# Nanobody mutations against the sulfur reduction protein DsrE

An aspartate, the second of two in a row, stood out on a largely helical surface of the target, the bacterial sulfur reduction protein DsrE. The same surface offered polar, hydrophobic and positively charged side chains.

Target sequence: MTDNVVIVLSCGTDNPNRSTRALFLAMAAHKEGKNVTVFLLDDGVNIAIQGITENIRAATGDSADDHLSYLQANNVPILVCTPCAKYRRMTEENMIEGARLATGAELIGLSCNGTVISL

Starting nanobody: EVQLVESGGGLVQPGGSLRLSCAASRFPISREFMYWVRQAPGKGLEWVSEIFGVRDRTKYPDSVKGRFTISRDNAKNTLYLQMNSLRPEDTAVYYCAAGGYPGPYSYYGYYDYRGQGTLVTVSS

The predicted pose of the binder on its target:
């Protein structure tokens, strides 16, 4: 198989457990030496708003912000669905460091060349 | 191949201060969770500080909060622990540790790397 892993997250503050777990899995995959990309869809794009993860609290007690900080420090790409971000008036300037706008075509391309974990 | 080397331990009086250093090689400390942990004589490992993230987020247990400050110099690849208002119960071997997972995944001493330690003795 490949060393490529795509974590697709469609929840943000609306589901603190899933959003925290998705970021944890991206971190864990990177620690296992995988080439990781995070793709944020729908409410998941909230993760890319500056400051949002600081307020996410999972029932397991871990911090989404800690997981995100790992991803940023390790230059893991964080791709943000363009129409989802435009609806929420997000721009790359107002997003967290390391995040960029991306397209469904990019997601499909990633999914054809790697393992996808969708939450 | 990864090495973490602690220094700066010694004998200090109660109320005194000490600064520990941890020089890392072949391991960029900016990319991992970094910790100080300690082991008092006859006791298990106790977590005493954590630093990580682009904003250098820090965490401390209540036993040292306000007295200990973790920091790092990413250019020198060196981790520090400033210990103030030292008490006899702070006497321990202090270890620099790295890796693992934050929060509930790492509290039981699961770290990818740990140094050999530096002894701190707080005694009048």
């Amino acid at each position: 198989m490949t060393d490529n892993v795509v974590i697709v997250l469609s929840c943000g503050t609306d589901n603190p457990n899933r959003s925290t777990r998705a970021l944890f899995l991206a971190m864990a995959a990177h620690k296992e030496g995988k080439n990781v990309t995070v793709f944020l869809l729908d409410d998941g794009v909230n993760i890319a708003i500056q400051g949002i993860t600081e307020n996410i609290r999972a029932a397991t007690g871990d911090s989404a912000d800690d997981h995100l900080s790992y991803l940023q420090a390790n230059n893991v790409p964080i791709l943000v669905c363009t129409p989802c971000a435009k609806y929420r008036r997000m721009t790359e300037e107002n997003m967290i460091e390391g995040a960029r706008l991306a397209t469904g075509a990019e997601l499909i391309g990633l999914s054809c060349n790697g393992t996808v974990i969708s939450l | 191949e990864v090495q973490l080397v602690e220094s700066g331990g010694g004998l200090v009086q109660p109320g005194g201060s000490l600064r520990l250093s941890c020089a890392a090689s072949r391991f960029p400390i900016s990319r991992e969770f970094m910790y100080w942990v300690r082991q008092a004589p006859g006791k298990g490992l106790e977590w005493v500080s954590e630093i990580f993230g682009v904003r250098d987020r820090t965490k401390y247990p209540d036993s040292v909060k306000g007295r200990f400050t973790i920091s790092r110099d990413n250019a020198k690849n060196t981790l520090y622990l400033q210990m103030n208002s030292l008490r006899p119960e702070d006497t321990a071997v202090y270890y620099c540790a790295a890796g693992g997972y934050p929060g509930p995944y790492s509290y039981y001493g699961y770290y990818d790397y740990r140094g050999q330690g530096t002894l701190v003795t707080v005694s009048s």

All structures and changes in binding described here were predicted, and none was measured. Each candidate was made from the working design, the best binder up to that point, and compared with it. Residues are numbered sequentially along each chain, not by an antibody scheme.

## 1. F33N

With F33N in CDR1, the binder was predicted to underperform the starting design, which was kept. The mutation exchanged an aromatic ring for a small polar amide. Neither binder could be placed reliably on the target, so contacts offered no explanation.

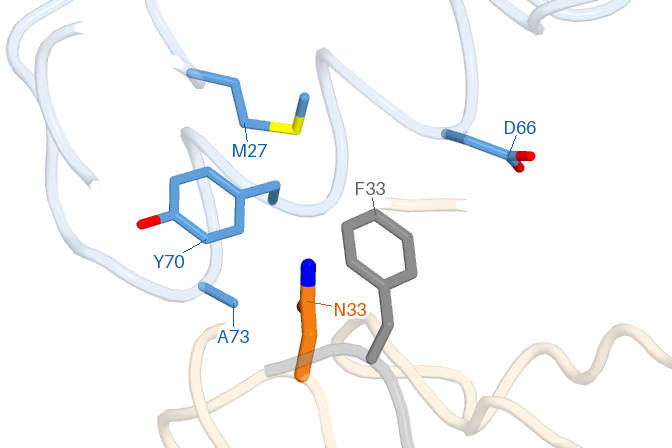
F33N near target M27, D66, Y70 and A73, with the old side chain gray, the new one orange and target residues blue. Throughout, dashed lines are the polar contacts of just the one model drawn; the discussion ignores those that don't recur across predictions.

## 2. R31K and E32D

Following R31K and E32D in CDR1, the binder was predicted to bind more strongly, and it became the working design. Both mutations kept their charge on a shorter side chain, and a credible pose emerged. Binder K31 hydrogen-bonded to the backbone of target A73 and met N74 through packing and a backbone hydrogen bond. Binder D32 formed a salt bridge with target K31.

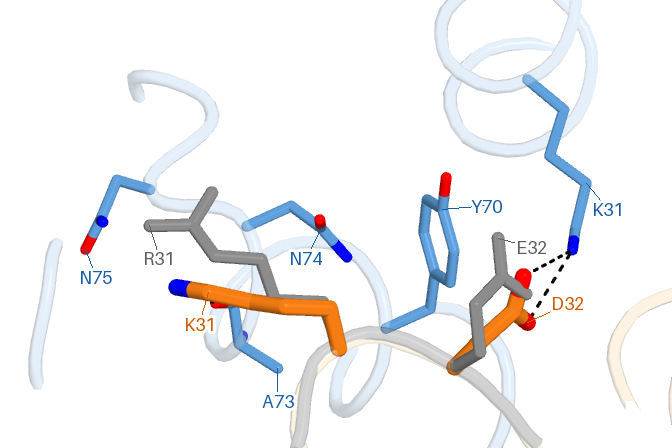
R31K and E32D with target K31, Y70, A73, N74 and N75.

## 3. F33Y and G103A

Taken together, F33Y in CDR1 and G103A in CDR3 appeared binding-neutral in the model and were not kept. Binder F33 had rested against target M27, D66 and Y70, whereas the tyrosine only grazed the surface and A103 brushed target D62. Binder R57 gained a salt bridge to target D66 while binder K31 lost its bond to target A73, so gains and losses may have cancelled.

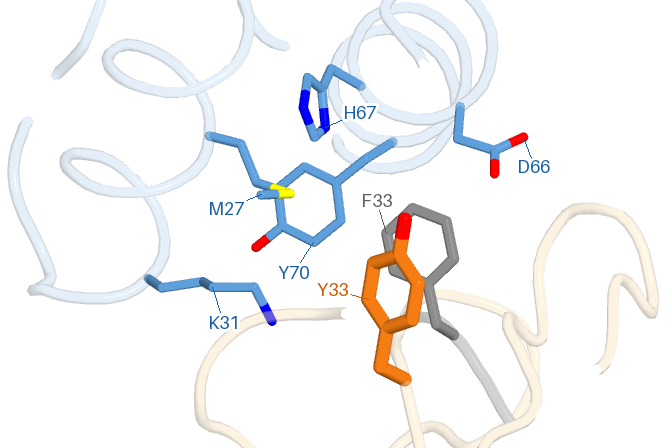
F33Y with target M27, K31, D66, H67 and Y70.

## 4. F52I, R57N and Y107R

With F52I and R57N in CDR2 and Y107R in CDR3, the binder was predicted to far outbind the working design, and all three were carried forward. Binder F52 had leaned on target S69, while I52 lay against D66 and Y70. Binder N57 traded the arginine's salt bridges with target E54 and D65 for hydrogen bonds to D65 and D66.

The backbones of binder V54 and R55 also gained bonds to target S69, suggesting that smaller side chains let CDR2 settle closer. Position 107 made no stable contact before or after.

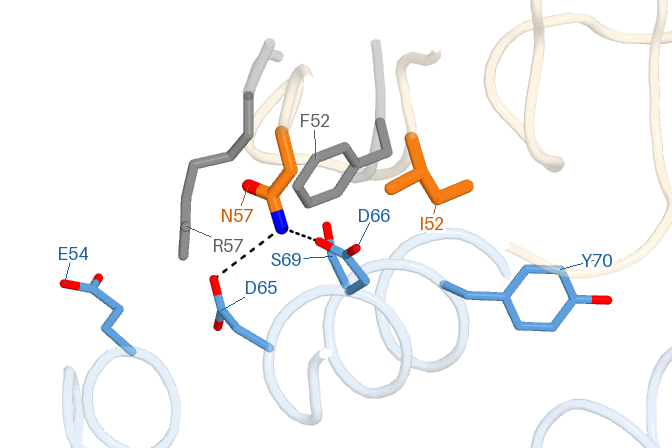
F52I and R57N with target E54, D65, D66, S69 and Y70.

## 5. F33N, G53Q and Y101H

Following F33N, G53Q and Y101H, one in each CDR, predicted binding was far weaker, and the candidate was dropped. No reliable pose remained. Previously, binder F33 had contacted target M27, K31, D66 and Y70, binder Y101 had covered target F24, A28 and K31, and binder G53 had skimmed target S69 and A73. Lost aromatic packing or crowding at the glycine could have been responsible.

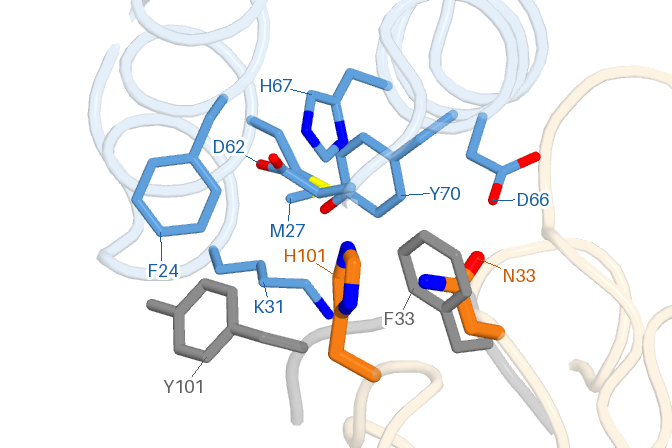
Y101H and F33N, laid onto the earlier design's pose, near target F24, M27, K31, D66 and Y70.

## 6. I52F

Taken on its own, I52F strongly disfavored modelled binding, so isoleucine stayed. The restored CDR2 phenylalanine sat on target S69 instead of D66 and Y70, and the backbones of binder V54 and R55 lost their bonds to that serine. The ring probably held the loop away from the helix.

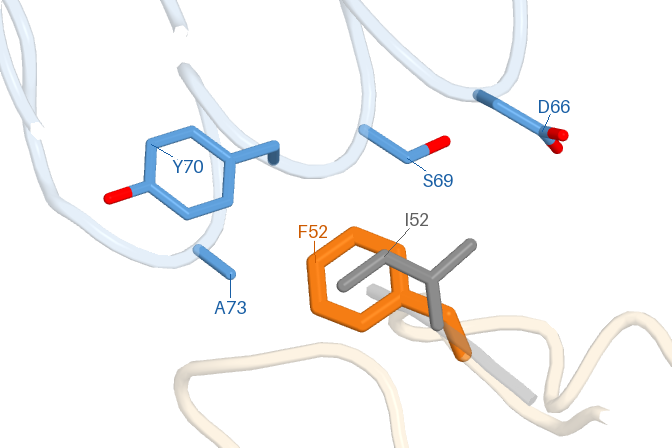
I52F with target D66, S69, Y70 and A73.

## 7. R55H

With R55H in CDR2, the binder was predicted to fall short of the working design and was set aside. Binder R55 had formed a salt bridge with target D65 and hydrogen bonds with D65, S69 and Q72. Histidine held no lasting contact, presumably because it was shorter and mostly uncharged.

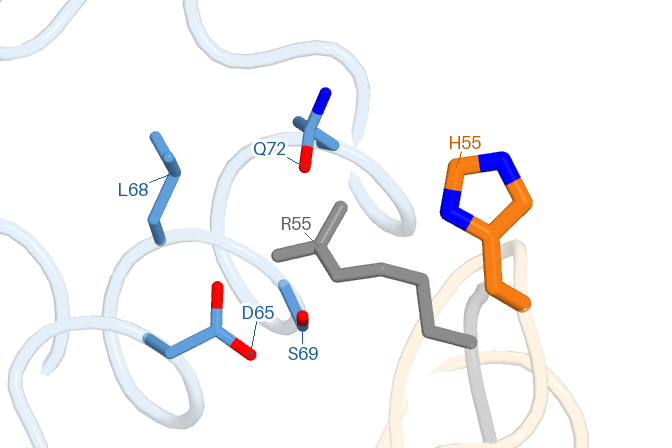
R55H with target D65, L68, S69 and Q72.

## 8. K31R and I52F

Following K31R in CDR1 and I52F in CDR2, the binder was expected to bind far more weakly, and neither reversion was kept. Binder K31 had engaged target A73 and N74, and binder I52 had engaged target D66 and Y70, but this candidate had no dependable pose. I52F had already been costly alone and may have explained much of the loss.

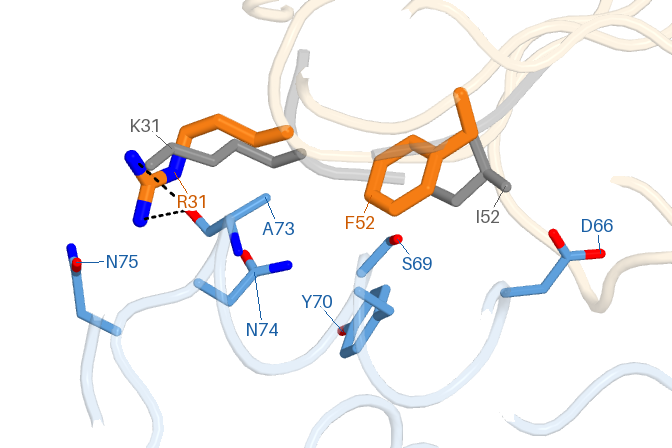
K31R and I52F with target D66, S69, Y70, A73 and N74.

## 9. K31R

By itself, K31R was predicted to disfavor binding, and the CDR1 lysine remained. Arginine preserved the backbone hydrogen bond to target N74 but lost the packing there and the bond to A73. Backbone bonds from CDR2 to target S69 also disappeared. Since the charge was unchanged, lysine's slimmer tip was the likely advantage.

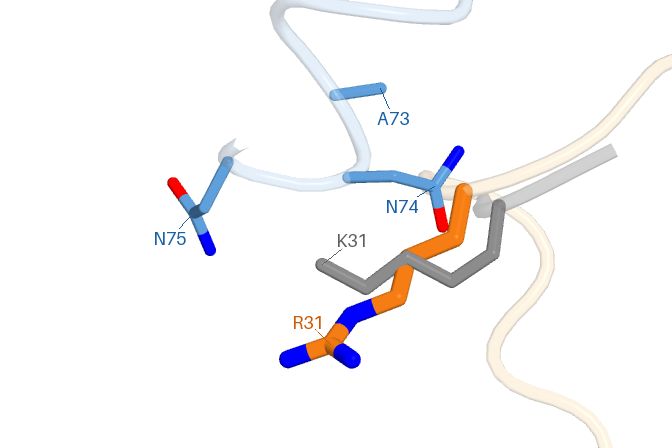
K31R with target A73, N74 and N75.

## 10. Y101H

With Y101H in CDR3, the binder underperformed the working design in the model and was discarded. Tyrosine had lain against target F24, A28 and K31. Histidine made no persistent contact, although binder P102 now touched target K31. The smaller, more polar ring seemed poorly suited to this largely hydrophobic patch.

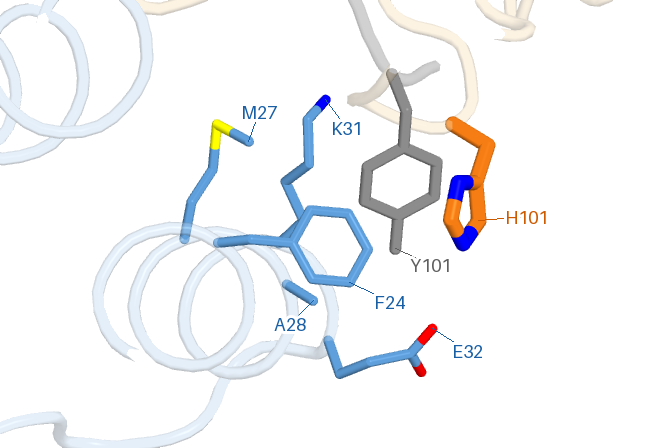
Y101H with target F24, M27, A28, K31 and E32.

## 11. E50Y

Following E50Y in CDR2, predicted binding was stronger, and the mutation joined the working design. The glutamate had put a negative charge beside target D66, whereas tyrosine hydrogen-bonded to that aspartate and packed against it. Replacing a repelling charge with a neutral donor plausibly explained the gain.

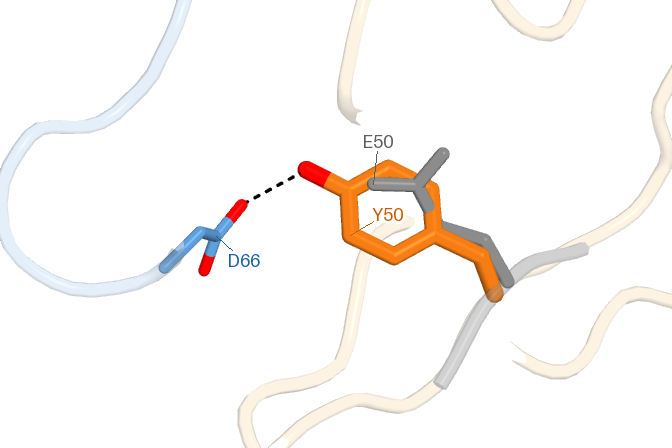
E50Y with target D66.

## 12. D32E, V54K and N57R

As a group, D32E in CDR1 and V54K and N57R in CDR2 disfavored computed binding and were not retained. Binder E32 kept the salt bridge to target K31. Binder K54 bonded to target Q72 and N75 but lacked valine's backbone bond to S69, and binder R57 formed salt bridges with target D65 and D66. Binder K31 and I52 both lost contacts, so the longer side chains may have disturbed the fit.

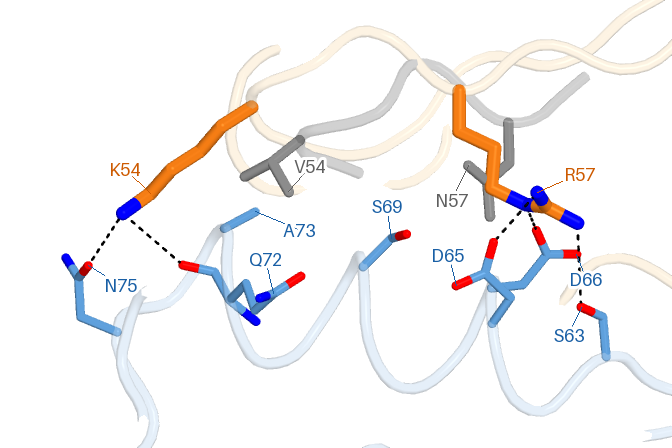
N57R and V54K with target S63, D65, D66, S69, Q72 and N75.

## 13. Y105K

With Y105K in CDR3, the binder was predicted to outbind the working design, which it replaced. The tyrosine had only brushed target F24, the lysine found no regular partner, and binder Y101 lost its packing against target A28. The contacts did not explain the improvement.

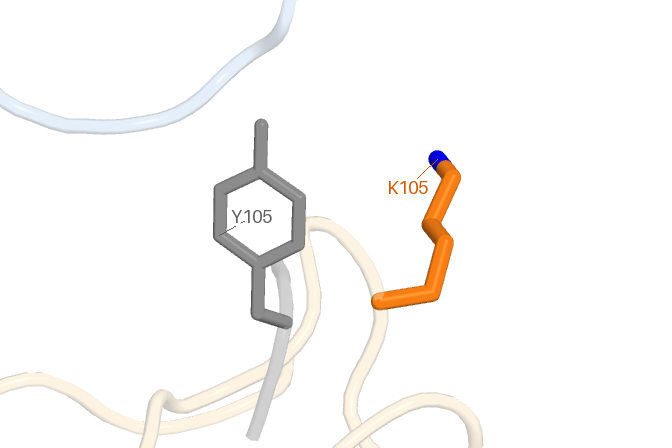
Y105K, with the old binder laid onto the new pose and no target residue close enough to be drawn.

## 14. G53Q, K59H and P104H

Following G53Q and K59H in CDR2 and P104H in CDR3, modelled binding was far weaker, and the working design stood. Binder Q53, like glycine, made only glancing contact, and H59 reduced a salt bridge with target D66 to a hydrogen bond. Binder H104 reached target G61 and D62, where proline had grazed T60. The backbones of binder V54 and R55 lost their bonds to target S69, a possible cause that could not be assigned to one mutation.

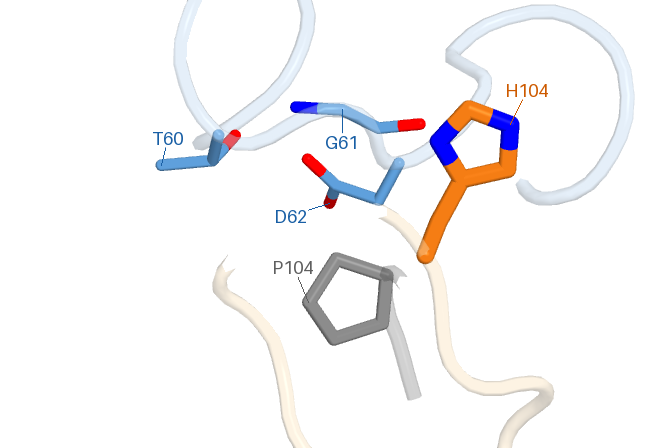
P104H with target T60, G61 and D62.

## 15. N57R

Taken alone, N57R in CDR2 was predicted to disfavor binding, so asparagine stayed. It had hydrogen-bonded to target D65 and D66, and arginine formed salt bridges with both and a bond to S63. However, binder I52 left target D66, and binder V54 lost its backbone bonds to target S69. Accommodating the long side chain apparently cost more than charge pairing returned.

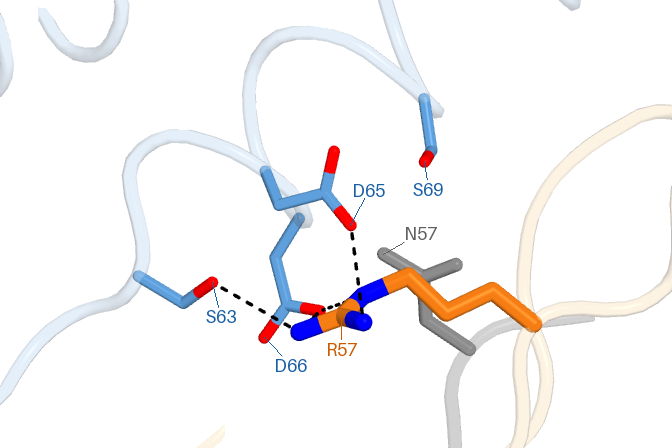
N57R with target S63, D65, D66 and S69.

## 16. K31R, Y50N and Y101W

With K31R, Y50N and Y101W across the three CDRs, the binder was predicted to fall far below the working design and was dropped. It could not be positioned with confidence. The mutations altered the partners of target A73 and N74, of D66, and of F24, M27 and K31, respectively. K31R had been unfavorable alone, but the other two were never isolated.

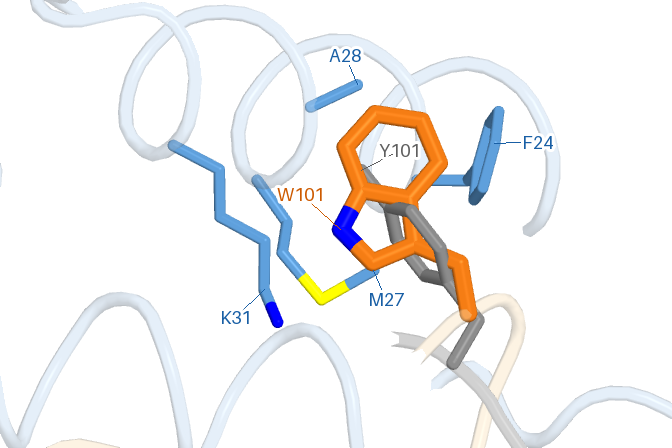
Y101W with target F24, M27, A28 and K31.

## The final design and the target's preferences

Candidate 13 was the best overall, with a confidently modelled interface and far better predicted binding than the start. It carried R31K, E32D, E50Y, F52I, R57N, Y105K and Y107R.

Final sequence: EVQLVESGGGLVQPGGSLRLSCAASRFPISKDFMYWVRQAPGKGLEWVSYIIGVRDNTKYPDSVKGRFTISRDNAKNTLYLQMNSLRPEDTAVYYCAAGGYPGPKSRYGYYDYRGQGTLVTVSS

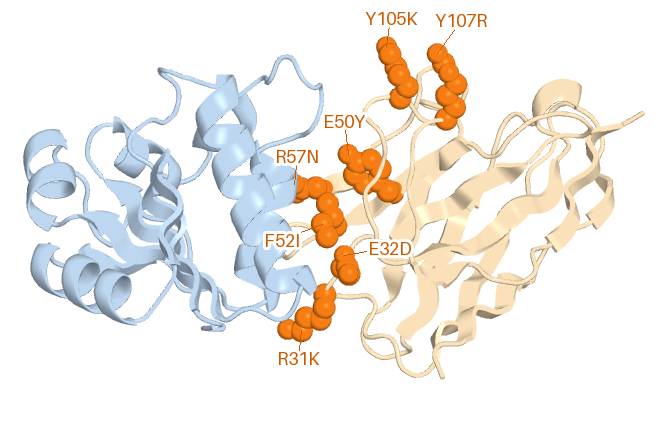
The final complex, with the target pale blue, the binder pale orange and side chains that differ from the start as orange spheres.

The predictions favored a CDR2 fitted closely to the target helix from D65 to A73. On the binder, this meant a neutral donor at Y50, a compact hydrophobe at I52, a short amide at N57, and positive charges at R55 and K59 facing the two aspartates. Backbone bonds from binder V54 and R55 to target S69 accompanied that fit.

Elsewhere, the favored binder placed K31 against target A73 and N74, and an acid at position 32 opposite target K31. Its aromatic F33 and Y101 covered the patch around target F24 and M27. Lysine was preferred to tyrosine at binder position 105, without an evident contact.

The predictions argued against glutamate at binder position 50, phenylalanine at 52, arginine at 31 or 57, asparagine at 33, and histidine at 55 or 101. Even added salt bridges were disfavored when they came with the loss of CDR2 backbone bonds to target S69.